Scientist: The target is a bacterial HTH arsR-type domain-containing protein.

Target sequence: MDERIFQMHAEVCKSLASPVRLKILNSLRQGEKSVEEMARLLGLPKANLSQHLSILRQRRIVAARREGLNVYYKCANQKMFKACEILREVLMEQLAEGGRLGKWIDKREK

Starting binder: PSPARQVIALIVEVMREVNELEGGAYDRYYREFFRIYNDYEDQLDDVLDAGDEDRIQRFLEEQVDKFEDLRDRVRRALRRQ

Computed backbone of the complex, before any changes:
Amino acid sequence: MDERIFQMHAEVCKSLASPVRLKILNSLRQGEKSVEEMARLLGLPKANLSQHLSILRQRRIVAARREGLNVYYKCANQKMFKACEILREVLMEQLAEGGRLGKWIDKREK
Amino acid sequence: PSPARQVIALIVEVMREVNELEGGAYDRYYREFFRIYNDYEDQLDDVLDAGDEDRIQRFLEEQVDKFEDLRDRVRRALRRQ
């Protein structure tokens, strides 16, 4: 059934539909980070961060490993960084169009 | 270039440079960028709809100043990396 792949794709997208979860992924570009390190970088309580990491882990977007008393997270597949990069490029193109101000300029400059 | 074109160019330039920051500096300047951007965007419609050319000019020049100040601070942070 072709429908299942679209459903799976939508579930991945739902997992990413959170500014916090996008920031978590961005923080992992430079390598693994502990929950404490991410909480500090993102300015979030550890409990709140752990809920978001659980959502990402459940969809296998991030992977966890334990080392002693610490838990470290990394992005499970580097292609996720490329996907986020492309979405960021779409945002930059929209900003360059200028929105309402861009339309106002266009009307004045034949 | 006009203040209107300068605002758009600065928004793109600042966001591009914020994306090159690492760690806590990225988070800090990302939040500050959107605070300034959202404030600009919230006022823009009313300013343009009023149609007062002097008010529009002053508003846009104020936004140029805000985004230039942010750009300069982001560039200083990039040099520290």

All structures and binding effects here are computed, not measured, and may be mistaken.

What does p.Met15Leu do in the first round?

Colleague: It ranks about level with the starting design. In the binder's first helix, Met15 lies against the target's Met92 and Leu95. Leucine, also hydrophobic but shorter, keeps only Met92, at no apparent cost. The starting design remains the running best.

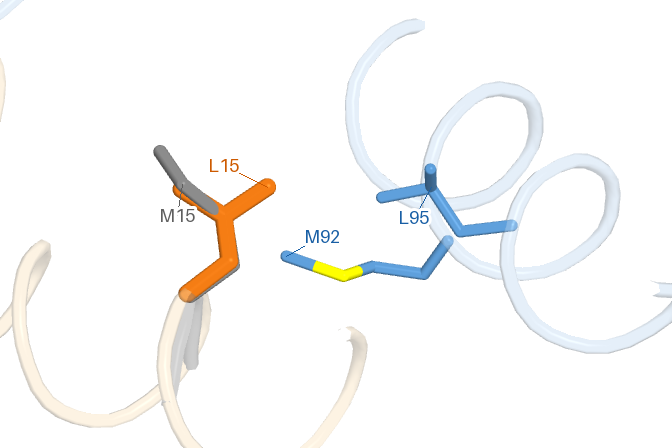
The p.Met15Leu substitution by target Met92 and Leu95, with the old binder laid onto the new pose, the old side chain gray, the new one orange and target residues blue. Dashes in these pictures mark polar contacts in a single prediction; the discussion ignores those that don't recur across predictions.

Scientist: What about p.Leu44Lys, in the second helix?

Colleague: That ranks lower. Leu44 rests against the target's Arg100 and Leu101, and the lysine variant cannot be placed reliably. A positive charge beside an arginine and a hydrophobic leucine is probably a poor fit.

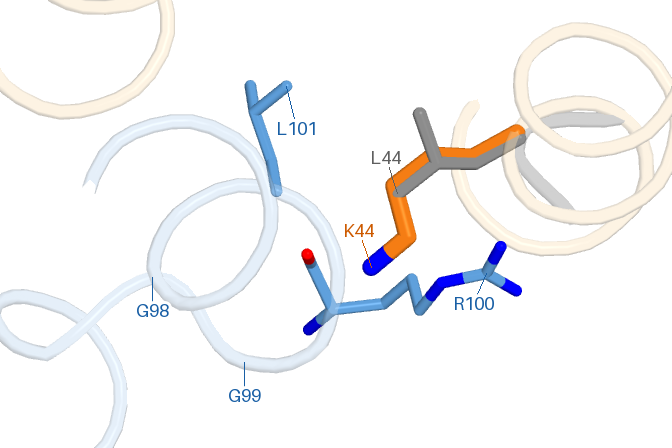
The p.Leu44Lys variant laid onto the earlier pose, near target Arg100 and Leu101.

Scientist: And p.Ala4Val together with p.Leu48Ile?

Colleague: The pair ranks far lower. Ala4 nestles against the target's Leu101, Trp104 and Ile105, while Leu48 meets Arg100 and Trp104. The variant has no dependable pose. Both new side chains branch close to the backbone and might crowd the tryptophan, but this round cannot divide the blame.

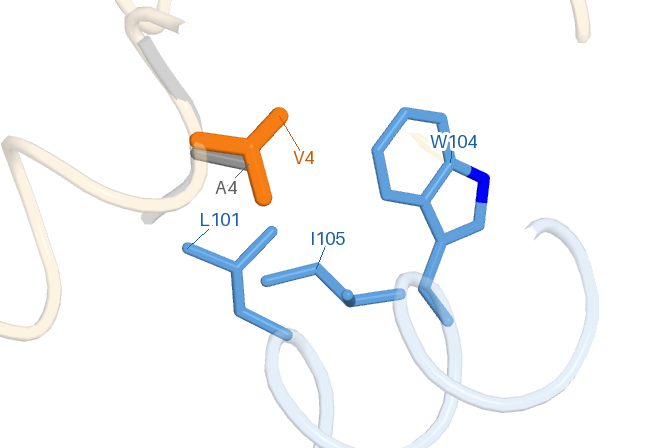
The p.Ala4Val substitution laid onto the earlier pose, beside target Leu101, Trp104 and Ile105.

Scientist: How does p.Tyr26Glu fare?

Colleague: Its rank is essentially unchanged. Tyr26, in the second helix, only grazes the target's Asn26, and so does glutamate. The binder's Glu22 gains a hydrogen bond to the target's Gln30, without a clear benefit, so the substitution is not kept.

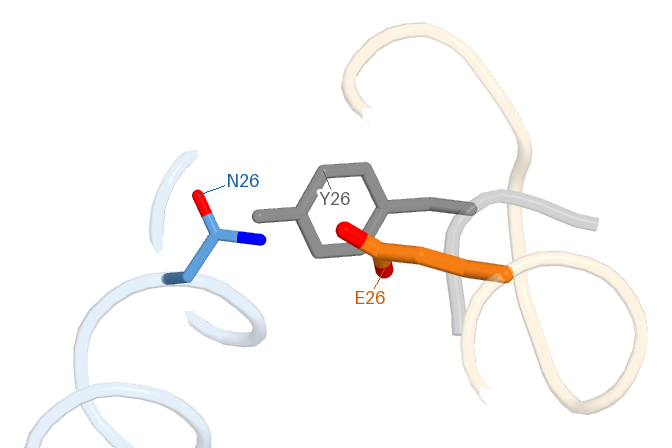
The p.Tyr26Glu substitution next to target Asn26.

Scientist: What happens with p.Leu48Tyr?

Colleague: The design ranks much lower. Leucine's contacts with the target's Arg100 and Trp104 give way to an uncertain pose. Aromatic rings can pair well with both residues, but this space may not accommodate a long, rigid side chain with a polar tip.

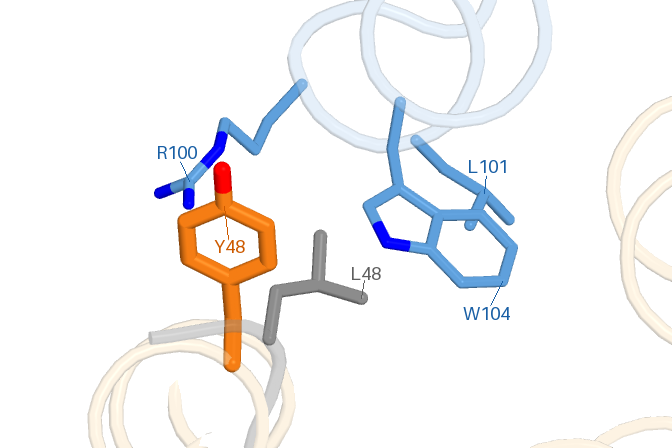
The p.Leu48Tyr variant laid onto the earlier pose, by target Arg100, Leu101 and Trp104.

Scientist: And p.Tyr26Gln?

Colleague: It ties, roughly, with the running best. Glutamine turns tyrosine's glancing contact with the target's Asn26 into a hydrogen bond. Such a bond may gain little over bonding to water, and the position tolerates glutamate too. Tyrosine stays.

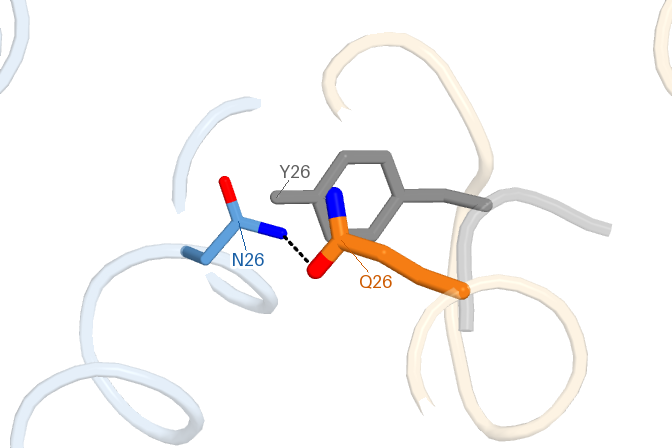
The p.Tyr26Gln substitution beside target Asn26.

Scientist: What does p.Ala4Phe give?

Colleague: A lower rank. Alanine's methyl group sits against the target's Leu101, Trp104 and Ile105, whereas phenylalanine leaves the pose in doubt. The ring suits hydrophobic neighbors chemically, so lack of room is the likelier problem.

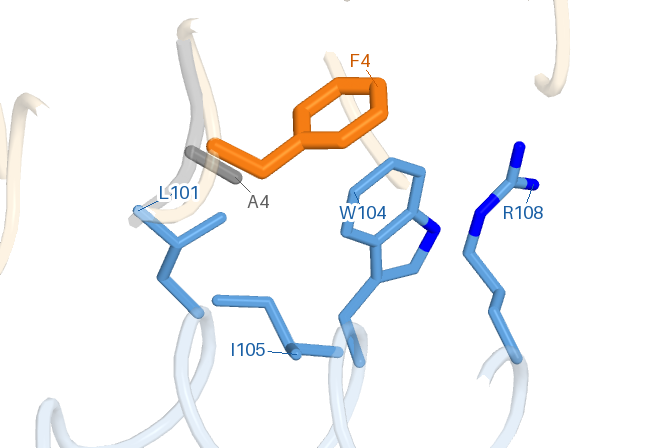
The p.Ala4Phe variant laid onto the earlier pose, near target Leu101, Trp104, Ile105 and Arg108.

Scientist: Further along that helix, what about p.Val7Arg?

Colleague: It ranks far below the running best. Val7 covers the target's Leu101, and with arginine no convincing arrangement emerges. A long, charged side chain presumably disrupts this close hydrophobic fit.

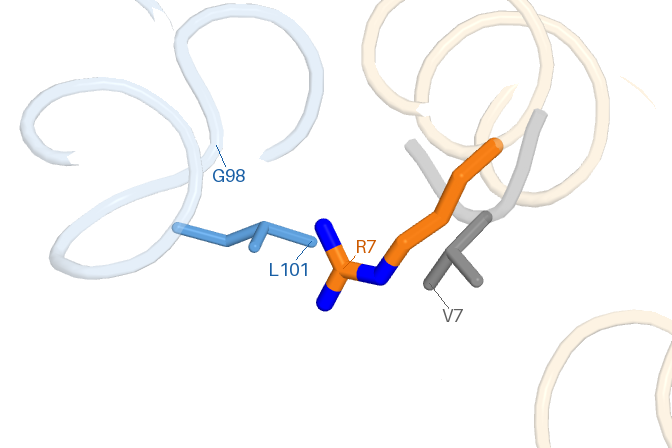
The p.Val7Arg variant laid onto the earlier pose, by target Gly98 and Leu101.

Scientist: How about p.Val12Ile?

Colleague: This one ranks higher and becomes the running best. Valine, in the first helix, touches the target's Leu95 and Ala96. Isoleucine keeps Ala96, leaves Leu95 and reaches Glu93 and Glu97. Its extra carbon may fill the space better, since even glutamates offer nonpolar stems to lean on.

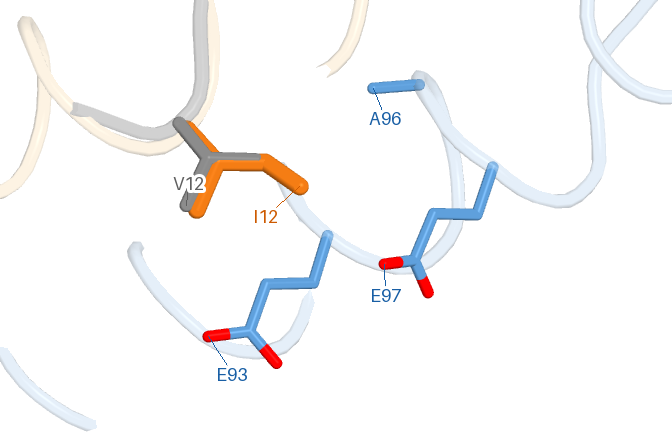
The p.Val12Ile substitution by target Glu93, Ala96 and Glu97, with the old binder laid onto the new pose.

Scientist: With Ile12 in place, what does p.Gly24Glu do?

Colleague: The ranking hardly moves. Gly24, in the second helix, hydrogen-bonds to the target's Gln30 through its backbone, and glutamate does the same. A backbone bond can survive a change of side chain, which may explain the indifference. Glycine is retained.

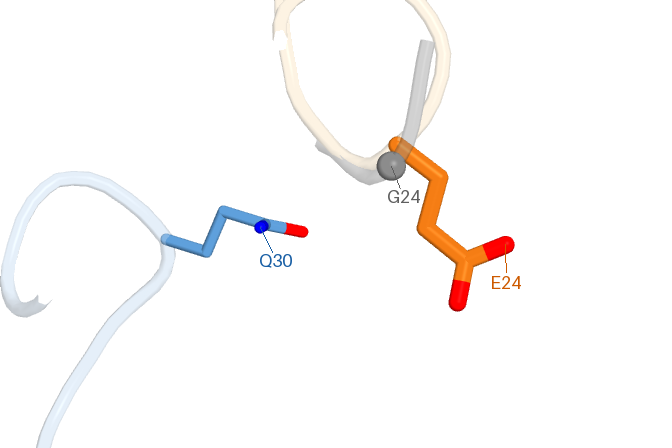
The p.Gly24Glu substitution near target Gln30.

Scientist: And p.Ala4Leu?

Colleague: It ranks far lower, and no trustworthy pose replaces alanine's fit against the target's Leu101, Trp104 and Ile105. Every variant with a larger residue here has fallen, which suggests a tight space. The contacts do not explain why leucine's drop looks steeper than phenylalanine's.

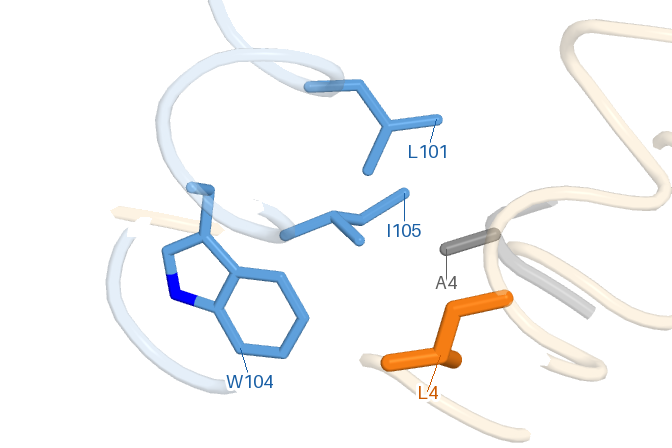
The p.Ala4Leu substitution beside target Leu101, Trp104 and Ile105.

Scientist: What comes of p.Asp45Ser?

Colleague: It ranks about the same. In the second helix, Asp45's salt bridge to the target's Arg100 becomes a hydrogen bond from serine, and the binder's Ile12 loses touch with the target's Ala96. The charge seems dispensable, perhaps because the binder's Asp49 also pairs with Arg100 in the starting design. The running best keeps aspartate.

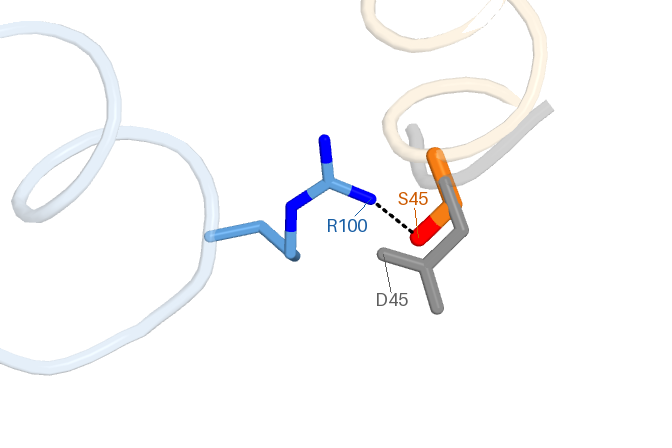
The p.Asp45Ser substitution next to target Arg100.

Scientist: And p.Phe33Tyr, in the same helix?

Colleague: That ranks higher, giving a new running best. Either ring lies against the target's Met92, so the contact changes are elsewhere. The binder's Met15 gains the target's Glu89 and its Tyr30 gains Arg88, while its Ile8 loses Glu97. The added hydroxyl may shift how the helices settle, though its own contacts do not account for the gain.

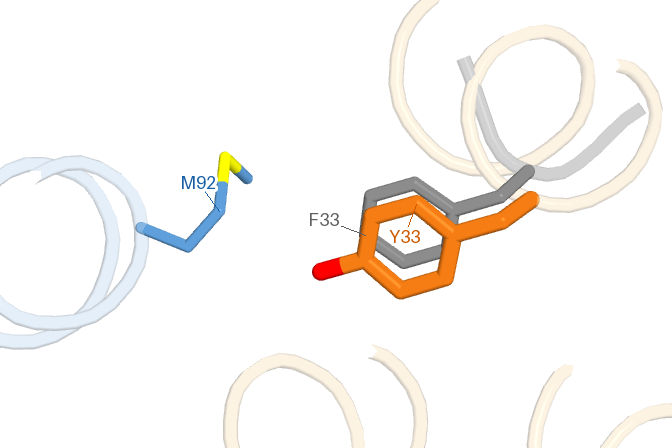
The p.Phe33Tyr substitution beside target Met92.

Scientist: What does p.Ala9Arg do on that background?

Colleague: It leaves the rank much as it was. Neither residue makes lasting contact with the target from this first-helix position, so the added charge probably just meets solvent. It is not carried forward.

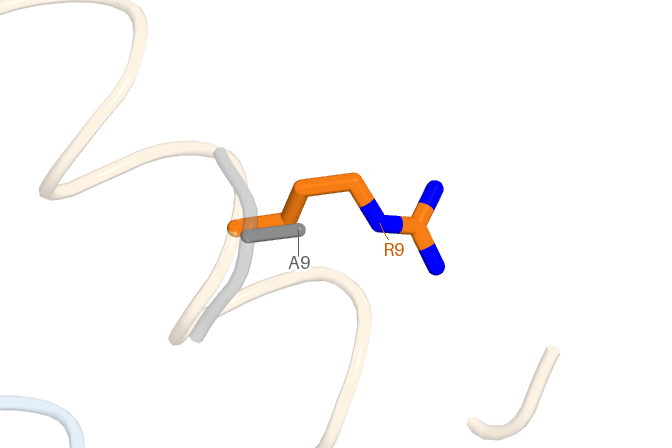
The p.Ala9Arg substitution, with no target residue close enough to draw.

Scientist: What about p.Ile8Val combined with p.Met15Leu?

Colleague: Together they rank higher, and both join the running best. Val8 keeps isoleucine's contacts with the target's Ala96 and Leu101 and adds Glu97. Leu15 meets Glu89 and Met92, as methionine did. The binder's Tyr30 switches from leaning on the target's Arg88 to hydrogen-bonding with it. Shorter side chains may let the helix sit closer. Leu15 alone was neutral, but on an earlier background, so Val8 cannot take sole credit.

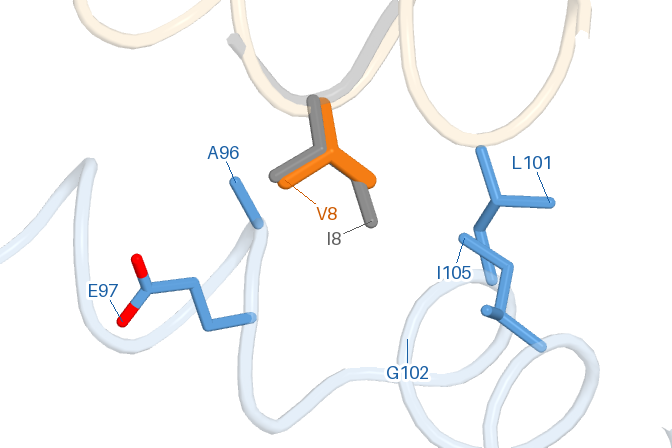
The p.Ile8Val substitution near target Ala96, Glu97 and Leu101.

Scientist: And p.Ala9Arg with p.Glu61Arg?

Colleague: They rank on a par with the running best. Neither position 9 nor position 61, in the third helix, engages the target steadily before or after. The binder's Ile11 picks up the target's Met92 with no evident benefit, and neither substitution is kept.

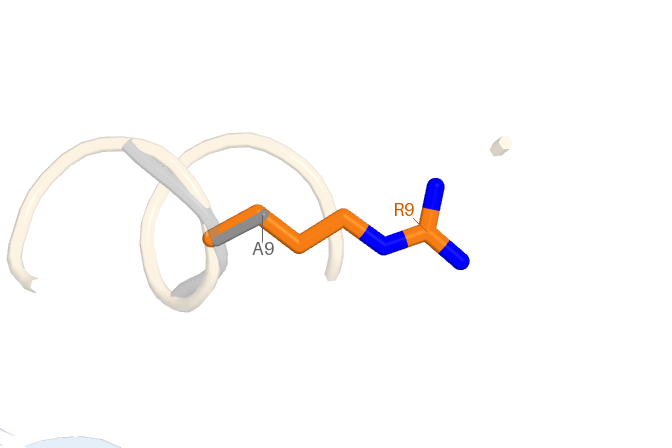
The p.Ala9Arg substitution, with no target residue near enough to appear.

Scientist: Which design is best overall?

Colleague: The one carrying p.Ile8Val, p.Val12Ile, p.Met15Leu and p.Phe33Tyr. It ranks far higher than the start, and its interface is predicted with confidence.

Final binder: PSPARQVVALIIEVLREVNELEGGAYDRYYREYFRIYNDYEDQLDDVLDAGDEDRIQRFLEEQVDKFEDLRDRVRRALRRQ

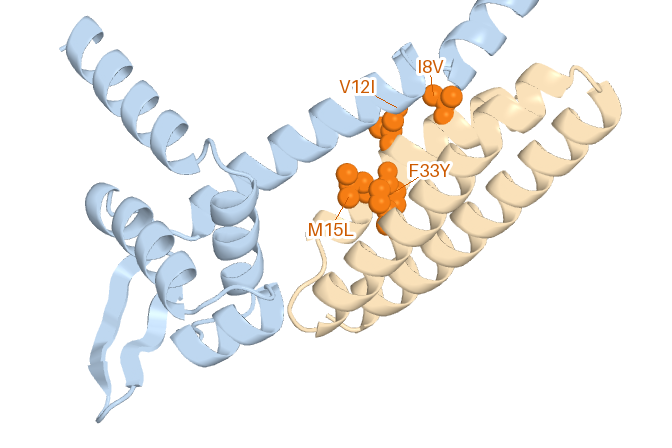
The whole final complex, with the target pale blue, the binder pale orange and the side chains that differ from the start as orange spheres.

Scientist: So what does this target want from a binder?

Colleague: The predictions favor a close hydrophobic fit around the target's Leu101, Trp104 and Ile105. On the binder, that means a small Ala4, a compact Val7 and leucines at 44 and 48, supported by Ile56 and Leu60. Along the target's stretch from Glu89 to Glu97, they favor Ile12 and the combination of Val8 and Leu15, with Tyr33 against Met92.

Modelled salt bridges surround this core: binder Arg5 to target Glu109, Arg16 to Glu93, Glu20 to Lys82, Asp45 and Asp49 to Arg100, and Glu53 to Arg108. Among these, only Asp45 was varied, and serine serves about as well. Binder positions 9, 24, 26 and 61 tolerate the polar or charged residues tried, without gain.

The predictions argue against extra bulk at binder position 4, tyrosine at 48, and positive charges at 7 or 44. The gains come from modest changes in size or polarity among side chains that already touch the target.